# Nanobody variants against a bacterial tail terminator

Target, the tail terminator: MLLNDIAAYLQANGVGTVGTDIFLGQLPATPDNVAALFEYAGEPPDLHSNVEYPGLQVLVRNKNYAAGRQKIEQIRNVLHGLTETIVNGRRYLLIRARQSPEALPRDENGRAIFVCNFRVIKEVD

Starting nanobody (numbered sequentially, not by an antibody scheme): QLQLVESGGGLVQAGGSMRLSCAASRNIDFYIVGWHRQAPGKQRELVAKIEDDGTDYADSVKGRFTISRDNTKNTVYLQMNSLKVEDTAVYYCAAYLMGLETEYWGQGTQVTVSS

Predicted starting complex, target first:
């Protein structure tokens, strides 16, 4: 599963801890300082291929703008350019950031929010 | 705040074509953007959506409508071809992210298809 694989990879690369400050498929109300991973449709799959093209969206929330910016940039640097890598027994052919990380409007509690989207080419689960 | 402004609606004869534009007040590259429509007395329905390069369409418009995005202009388009009287509706642009509750909606643009 994409999100489990990416979360494990981020943890292994010192980004954070899954279940503590890295979350899958949700952006919880607490803690204040988190990364959250979301999967979206991405590109259509090819017929008769063992490869899929999911979209990965990463949100970072932080009470401190600079720390949040640093975190989303760290995540971009860890993921962008990943090629022919085995993650949780699955081949990842490519992960590429679609654009530079960007700040969104702050949430209702004034916390900074950042986003970065990635194209992913991976073997099917 | 993200603001969305639709334009391009109007009156067109059946069989005609029309292009709607949804201009965003800031970068929307990472948003899911959808076109919805609401005919008189009916519920609002999703017509088309775009997620990065992925697109999806309602069955009633498949093959006739095309959604596209120009990220240099922060604009999403809906090209409507082979228009039918039943396509008459107010068309709304909407944007959202999977992890955020806030949805952003435009004011709508009227499309009227005459027989």
């Amino acid at each position: 599963m994409l999100l489990n694989d990416i979360a494990a990879y981020l943890q292994a690369n010192g980004v954070g801890t899954v279940g503590t400050d890295i979350f899958l498929g949700q952006l919880p109300a607490t803690p204040d300082n988190v990364a959250a991973l979301f999967e979206y449709a991405g590109e259509p799959p090819d017929l008769h291929s063992n490869v899929e093209y999911p979209g990965l969206q990463v949100l970072v929330r932080n009470k401190n703008y600079a720390a949040g910016r640093q975190k989303i940039e760290q995540i971009r640097n860890v993921l962008h350019g990943l090629t022919e890598t085995i993650v949780n027994g699955r081949r990842y052919l490519l992960i590429r950031a679609r654009q530079s990380p960007e700040a969104l409007p702050r949430d209702e509690n004034g916390r900074a929010i950042f986003v970065c989207n990635f194209r992913v080419i991976k073997e099917v689960d | 705040q993200l603001q969305l402004v639709e334009s391009g609606g109007g009156l067109v004869q059946a069989g005609g074509s029309m292009r709607l534009s949804c201009a965003a007040s800031r970068n929307i590259d990472f948003y899911i953007v959808g076109w919805h429509r609401q005919a008189p007395g009916k519920q609002r329905e999703l017509v088309a959506k775009i997620e990065d390069d992925g697109t999806d369409y309602a069955d009633s418009v498949k093959g006739r409508f095309t959604i596209s995005r120009d990220n240099t202009k922060n604009t999403v388009y809906l090209q409507m071809n082979s228009l039918k009287v039943e396509d008459t509706a107010v068309y709304y642009c909407a944007a959202y992210l999977m992890g955020l509750e806030t949805e952003y909606w435009g004011q709508g643009t009227q499309v009227t298809v005459s027989s």

All structures and effects here are computed predictions, with nothing measured in the laboratory.

## F30→N

In the starting design, the initial baseline, CDR1 residue F30 lies against target Q99, E102, V115 and N117, and its backbone hydrogen-bonds to target Q57. Asparagine here scores about level with the baseline and is not kept.

N30 forms hydrogen bonds with target N117, and CDR3 gains contacts with target Q57 and L59. These may offset the loss of CDR1 contacts with target Q57, E102 and P105.

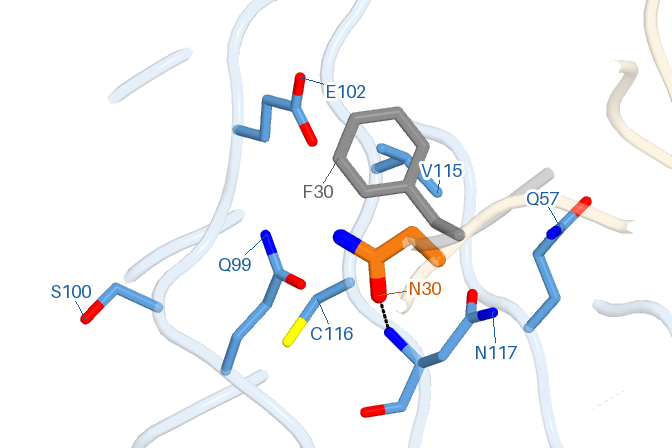
F30→N near target Q57, Q99, E102, V115 and N117, with the old side chain gray, the new one orange and target residues blue. Throughout, dashed lines are the polar contacts of just the one model drawn; the text counts only contacts that most of the models share.

## N27→G

Binder N27, also in CDR1, rests against target E102 and hydrogen-bonds to it. The glycine variant is predicted to bind worse, so N27 stays.

No reliable complex emerges. Glycine removes the side chain and loosens the backbone, either of which could unsettle the loop.

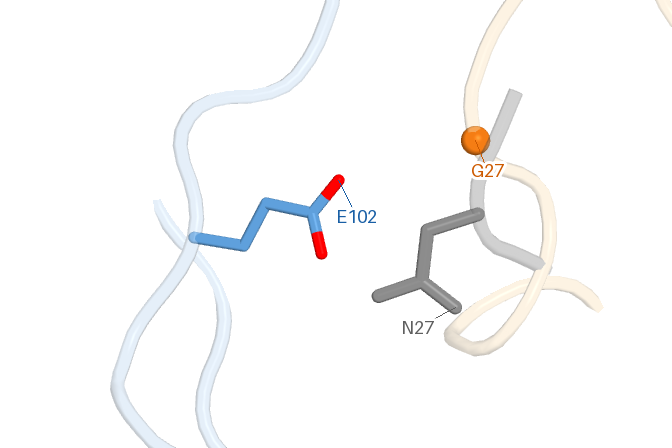
N27→G beside target E102.

## L97→Y

In CDR3, L97 only grazes target Q57, L59 and L104. Tyrosine brings a predicted loss and is set aside.

The variant cannot be placed with confidence, so its contacts are unknown. The ring may be too large for the space.

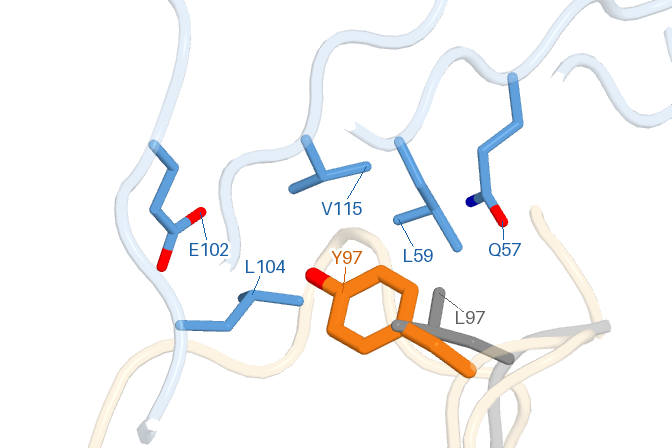
L97→Y among target Q57, L59, E102, L104 and V115.

## L97→E

Glutamate replaces the same binder leucine at the edge of target Q57, L59 and L104. The predicted effect is negative, and the baseline stands.

The binding geometry is again uncertain. A carboxylate near two target leucines would probably shed water without finding a compensating charge.

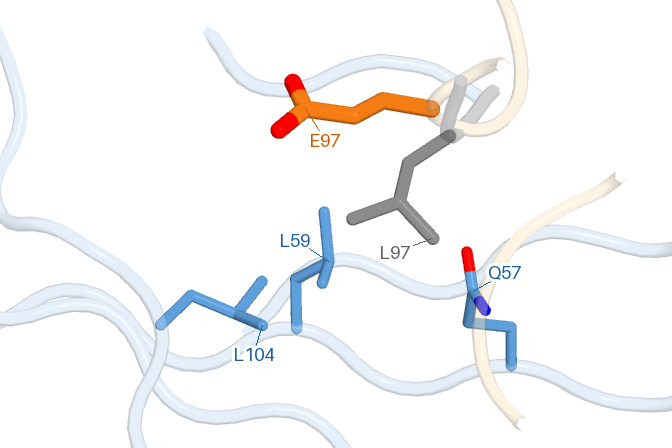
L97→E laid onto the baseline pose, with target Q57, L59 and L104.

## L100→W

CDR3 residue L100 makes marginal contact with target L27. With tryptophan here, the variant scores below the baseline and is dropped.

There is no dependable structure to explain this, though the bulky indole may be hard to accommodate.

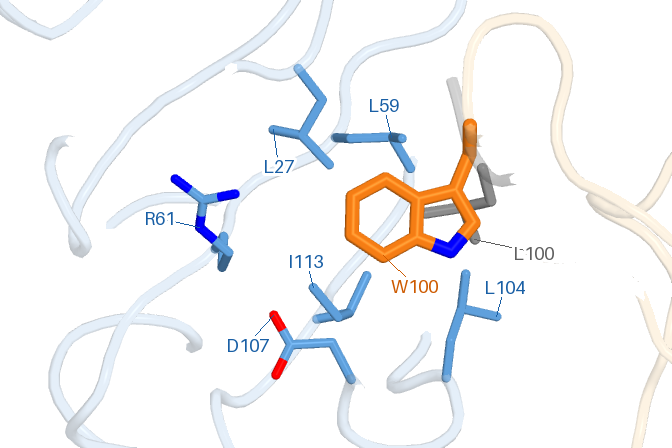
L100→W near target L27, L59, L104 and I113.

## L100→Y

Tyrosine offers a smaller, more polar aromatic group where binder L100 brushes target L27. The edit is predicted to be damaging, and leucine remains.

This complex is also unresolved. The two results suggest that the position suits an aliphatic side chain better than a broad ring.

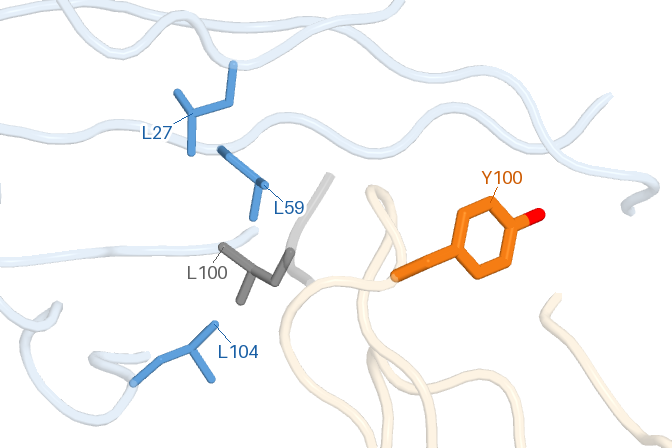
L100→Y laid onto the baseline pose, with target L27, L59 and L104.

## G99→L

G99 in CDR3 lies just within reach of target L27, F38 and L59, all hydrophobic. The leucine variant is predicted to bind worse and is not adopted.

Its placement is uncertain. Despite the nonpolar surroundings, the loop may lack room for a side chain or need a backbone shape that favors glycine.

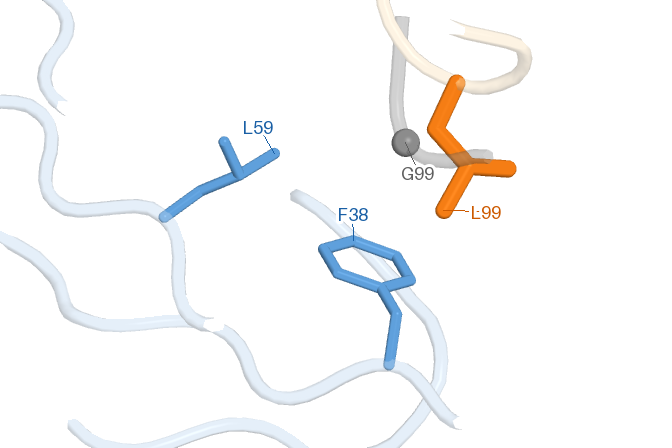
G99→L beside target F38 and L59.

## D53→E

In CDR2, D53 forms a salt bridge with target R98 while sitting near the like charge of target E43. Lengthening it to glutamate is predicted to be neutral, so D53 stays.

E53 keeps both the attraction and the repulsion, which probably explains the tie. It also leans against target R98, while binder D52 loses its hydrogen bond to target N117.

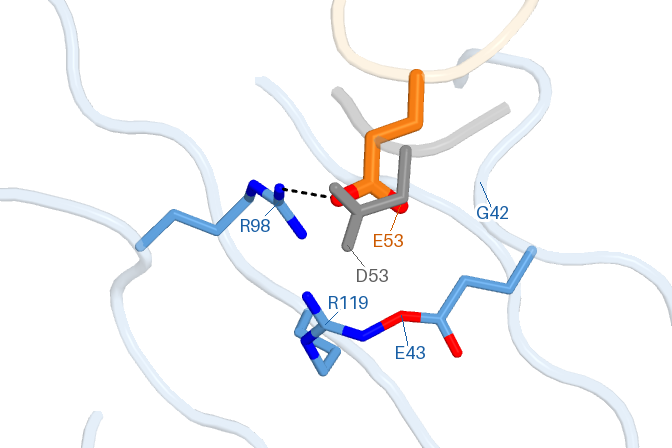
D53→E near target G42, E43, R98 and R119.

## E51→I

CDR2 residue E51 lies against target Y40. Replacing it with isoleucine gives a predicted gain, and this variant becomes the baseline.

I51 keeps that contact, and binder M98 now meets the same tyrosine. A hydrocarbon side chain likely suits the aromatic ring better than a carboxylate, which is costly to remove from water.

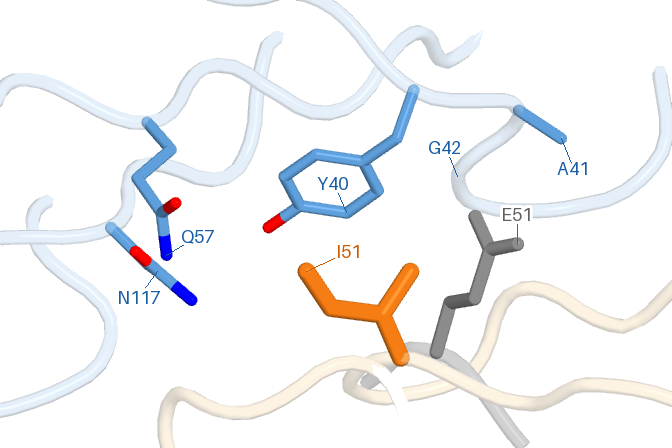
E51→I near target Y40, A41, Q57 and N117.

## G54→Q

Binder G54, further along CDR2, skims target G42. Glutamine is predicted to be tolerated without benefit and is not carried forward.

Q54 makes fuller contact with target G42, but touching this loop apparently adds little.

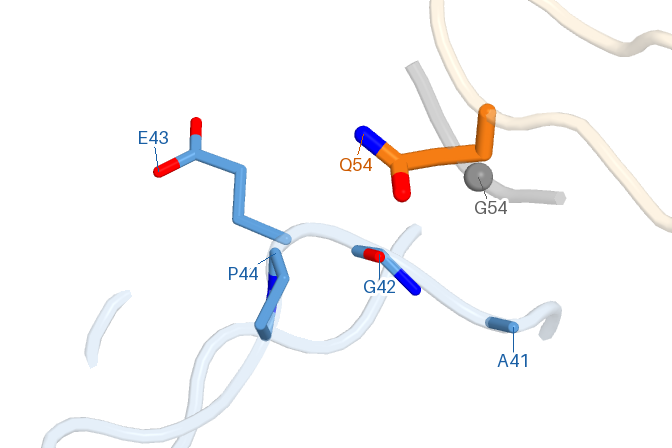
G54→Q beside target A41, G42, E43 and P44.

## F30→Y

This edit adds a hydroxyl to binder F30, which in the current baseline contacts target Q99, E102, V115, C116 and N117. Predicted binding is essentially unchanged, and phenylalanine stays.

Y30 keeps the backbone hydrogen bond to target Q57 and adds a bond to the backbone of target S100, but leaves target C116 and N117. The trade appears even.

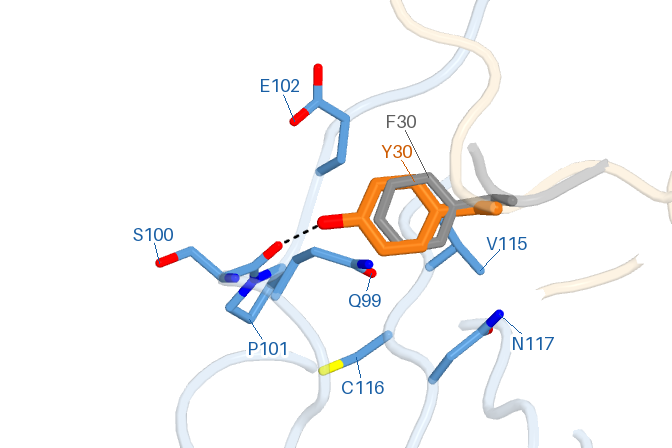
F30→Y among target Q99, S100, E102, V115 and N117.

## D52→M

CDR2 residue D52 hydrogen-bonds to target Y40 and N117 and forms a salt bridge with target R98. The methionine variant scores below the baseline and is discarded.

M52 touches target Y40, G55 and N117, and binder L100 reaches target I113, but the aspartate's polar bonds are gone. The likely cost is a long nonpolar chain occupying a polar site without bonding to it.

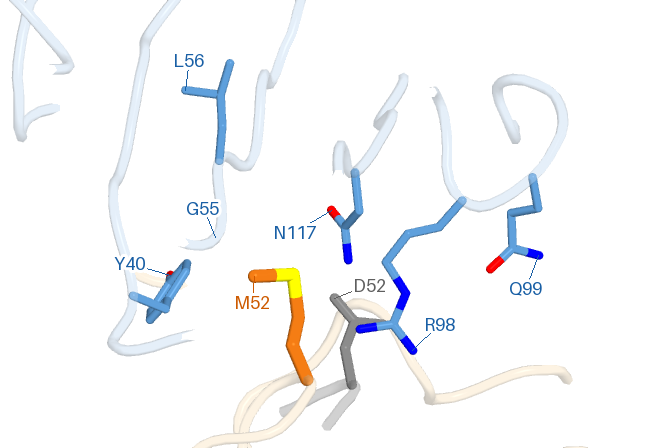
D52→M near target Y40, G55, R98 and N117.

## D52→H

Histidine takes the place of binder D52 among target Y40, R98 and N117. The predicted effect is negligible, leaving the baseline as it is.

H52 contacts all three and preserves the hydrogen bond to target N117. The salt bridge from this position therefore seems dispensable.

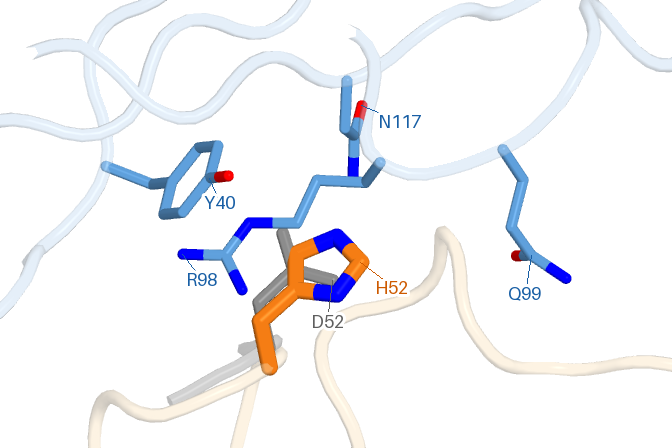
D52→H beside target Y40, R98, Q99 and N117.

## G99→P

Binder G99, now in faint contact with target L27 and F38, is changed to proline. The predicted loss is large, and glycine is retained.

No trustworthy pose is found. Proline adds bulk and restricts the backbone, so this result and that for leucine suggest that CDR3 needs glycine's small size or conformational freedom.

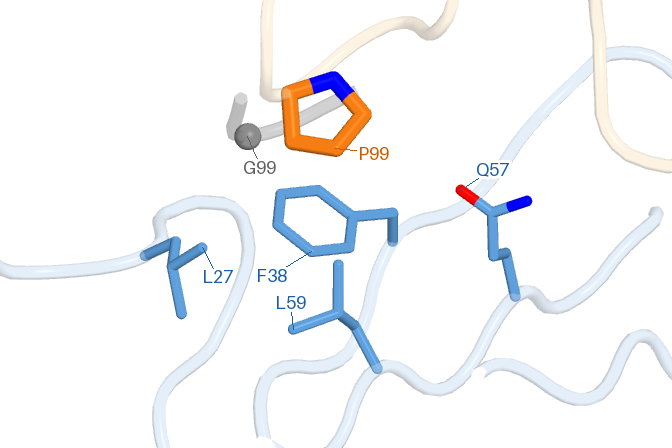
G99→P near target L27, F38, Q57 and L59.

## L97→I

Binder L97 rests on target L104 in the current baseline, and isoleucine moves its branch point closer to the backbone. The variant is predicted to bind better and becomes the baseline, carrying I51 with it.

I97 touches both target L59 and L104, and binder L100 also settles against target L59. Given the results for tyrosine and glutamate, this patch seems to favor a moderate aliphatic side chain, with shape deciding between the isomers.

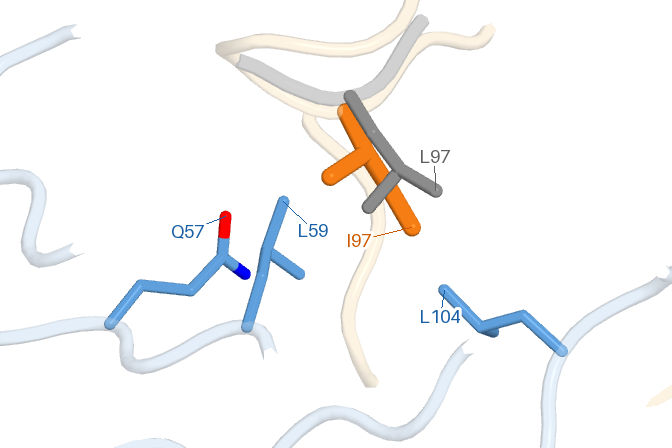
L97→I beside target Q57, L59 and L104.

## I51→W

Tryptophan puts a large ring where binder I51 meets target Y40. The predicted effect is negative, so isoleucine stays.

W51 still contacts the tyrosine and adds a hydrogen bond to the backbone of target A41, but binder F30 loses its backbone bond to target Q57. The extra bulk may shift the neighboring CDR1.

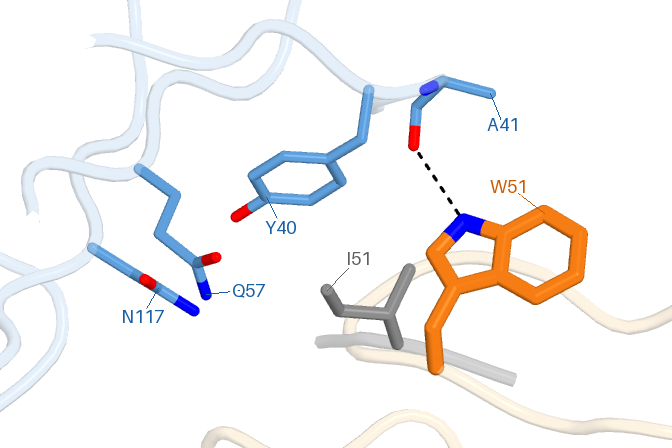
I51→W near target Y40, A41, Q57 and N117.

## D52→G

Glycine removes the side chain of binder D52, which bonds to target Y40, R98 and N117. The edit is predicted to be advantageous and joins I51 and I97 in the baseline.

G52 itself hardly reaches the target. However, binder D29 now forms a salt bridge with target R98, and binder N27 gains a hydrogen bond to target Q99. Vacating the site may let CDR1 engage more closely, outweighing a new like-charge approach between framework R69 and target R98.

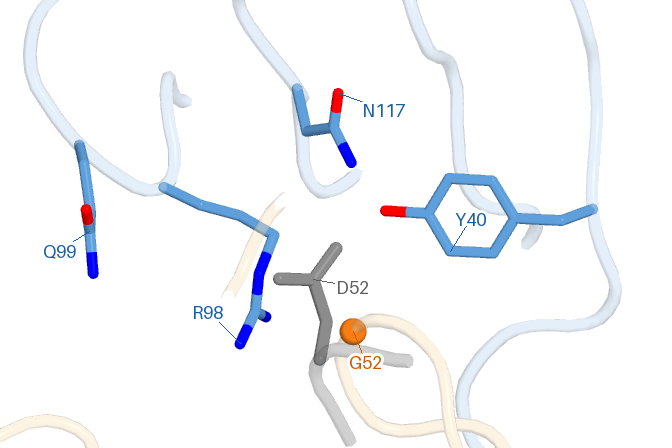
D52→G beside target Y40, R98, Q99 and N117.

## E51→I, D52→G and L97→I together

The best design of the series carries these three edits and is predicted to bind far better than the starting nanobody, with a confidently modelled interface.

Its sequence: QLQLVESGGGLVQAGGSMRLSCAASRNIDFYIVGWHRQAPGKQRELVAKIIGDGTDYADSVKGRFTISRDNTKNTVYLQMNSLKVEDTAVYYCAAYIMGLETEYWGQGTQVTVSS

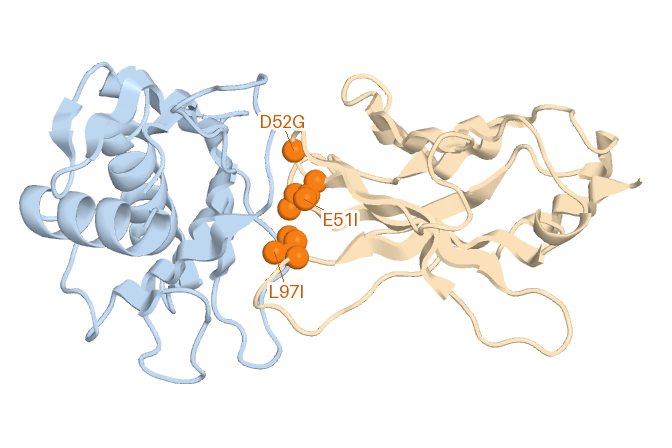
The whole complex, with the target pale blue, the binder pale orange and the edits E51→I, D52→G and L97→I as orange spheres.

## What this target wants from a binder

The predictions favor medium-sized nonpolar side chains against the target's hydrophobic surface. Binder I51 covers target Y40, and binder M98 spans target F38, Y40 and Q57. Binder I97 meets target L59 and L104, while binder L100 meets target L59 and I113. Binder F30 lies across target Q99, E102, V115 and N117, although tyrosine and asparagine score similarly there.

Polar contacts complete the modelled interface. Binder N27, preferred over glycine, hydrogen-bonds to target Q99 and E102. Binder R26 pairs with target E102, and binder D29 and D53 pair with target R98. Either acid serves at binder position 53, while the roles of binder R26, D29 and M98 rest on modelled contacts alone.

Glycine is favored at binder positions 52 and 99, even though it contributes little contact itself. On the binder, the predictions argue against the large aromatic rings tried at 51, 97 and 100, glutamate at 51 or 97, methionine at 52, and leucine or especially proline at 99.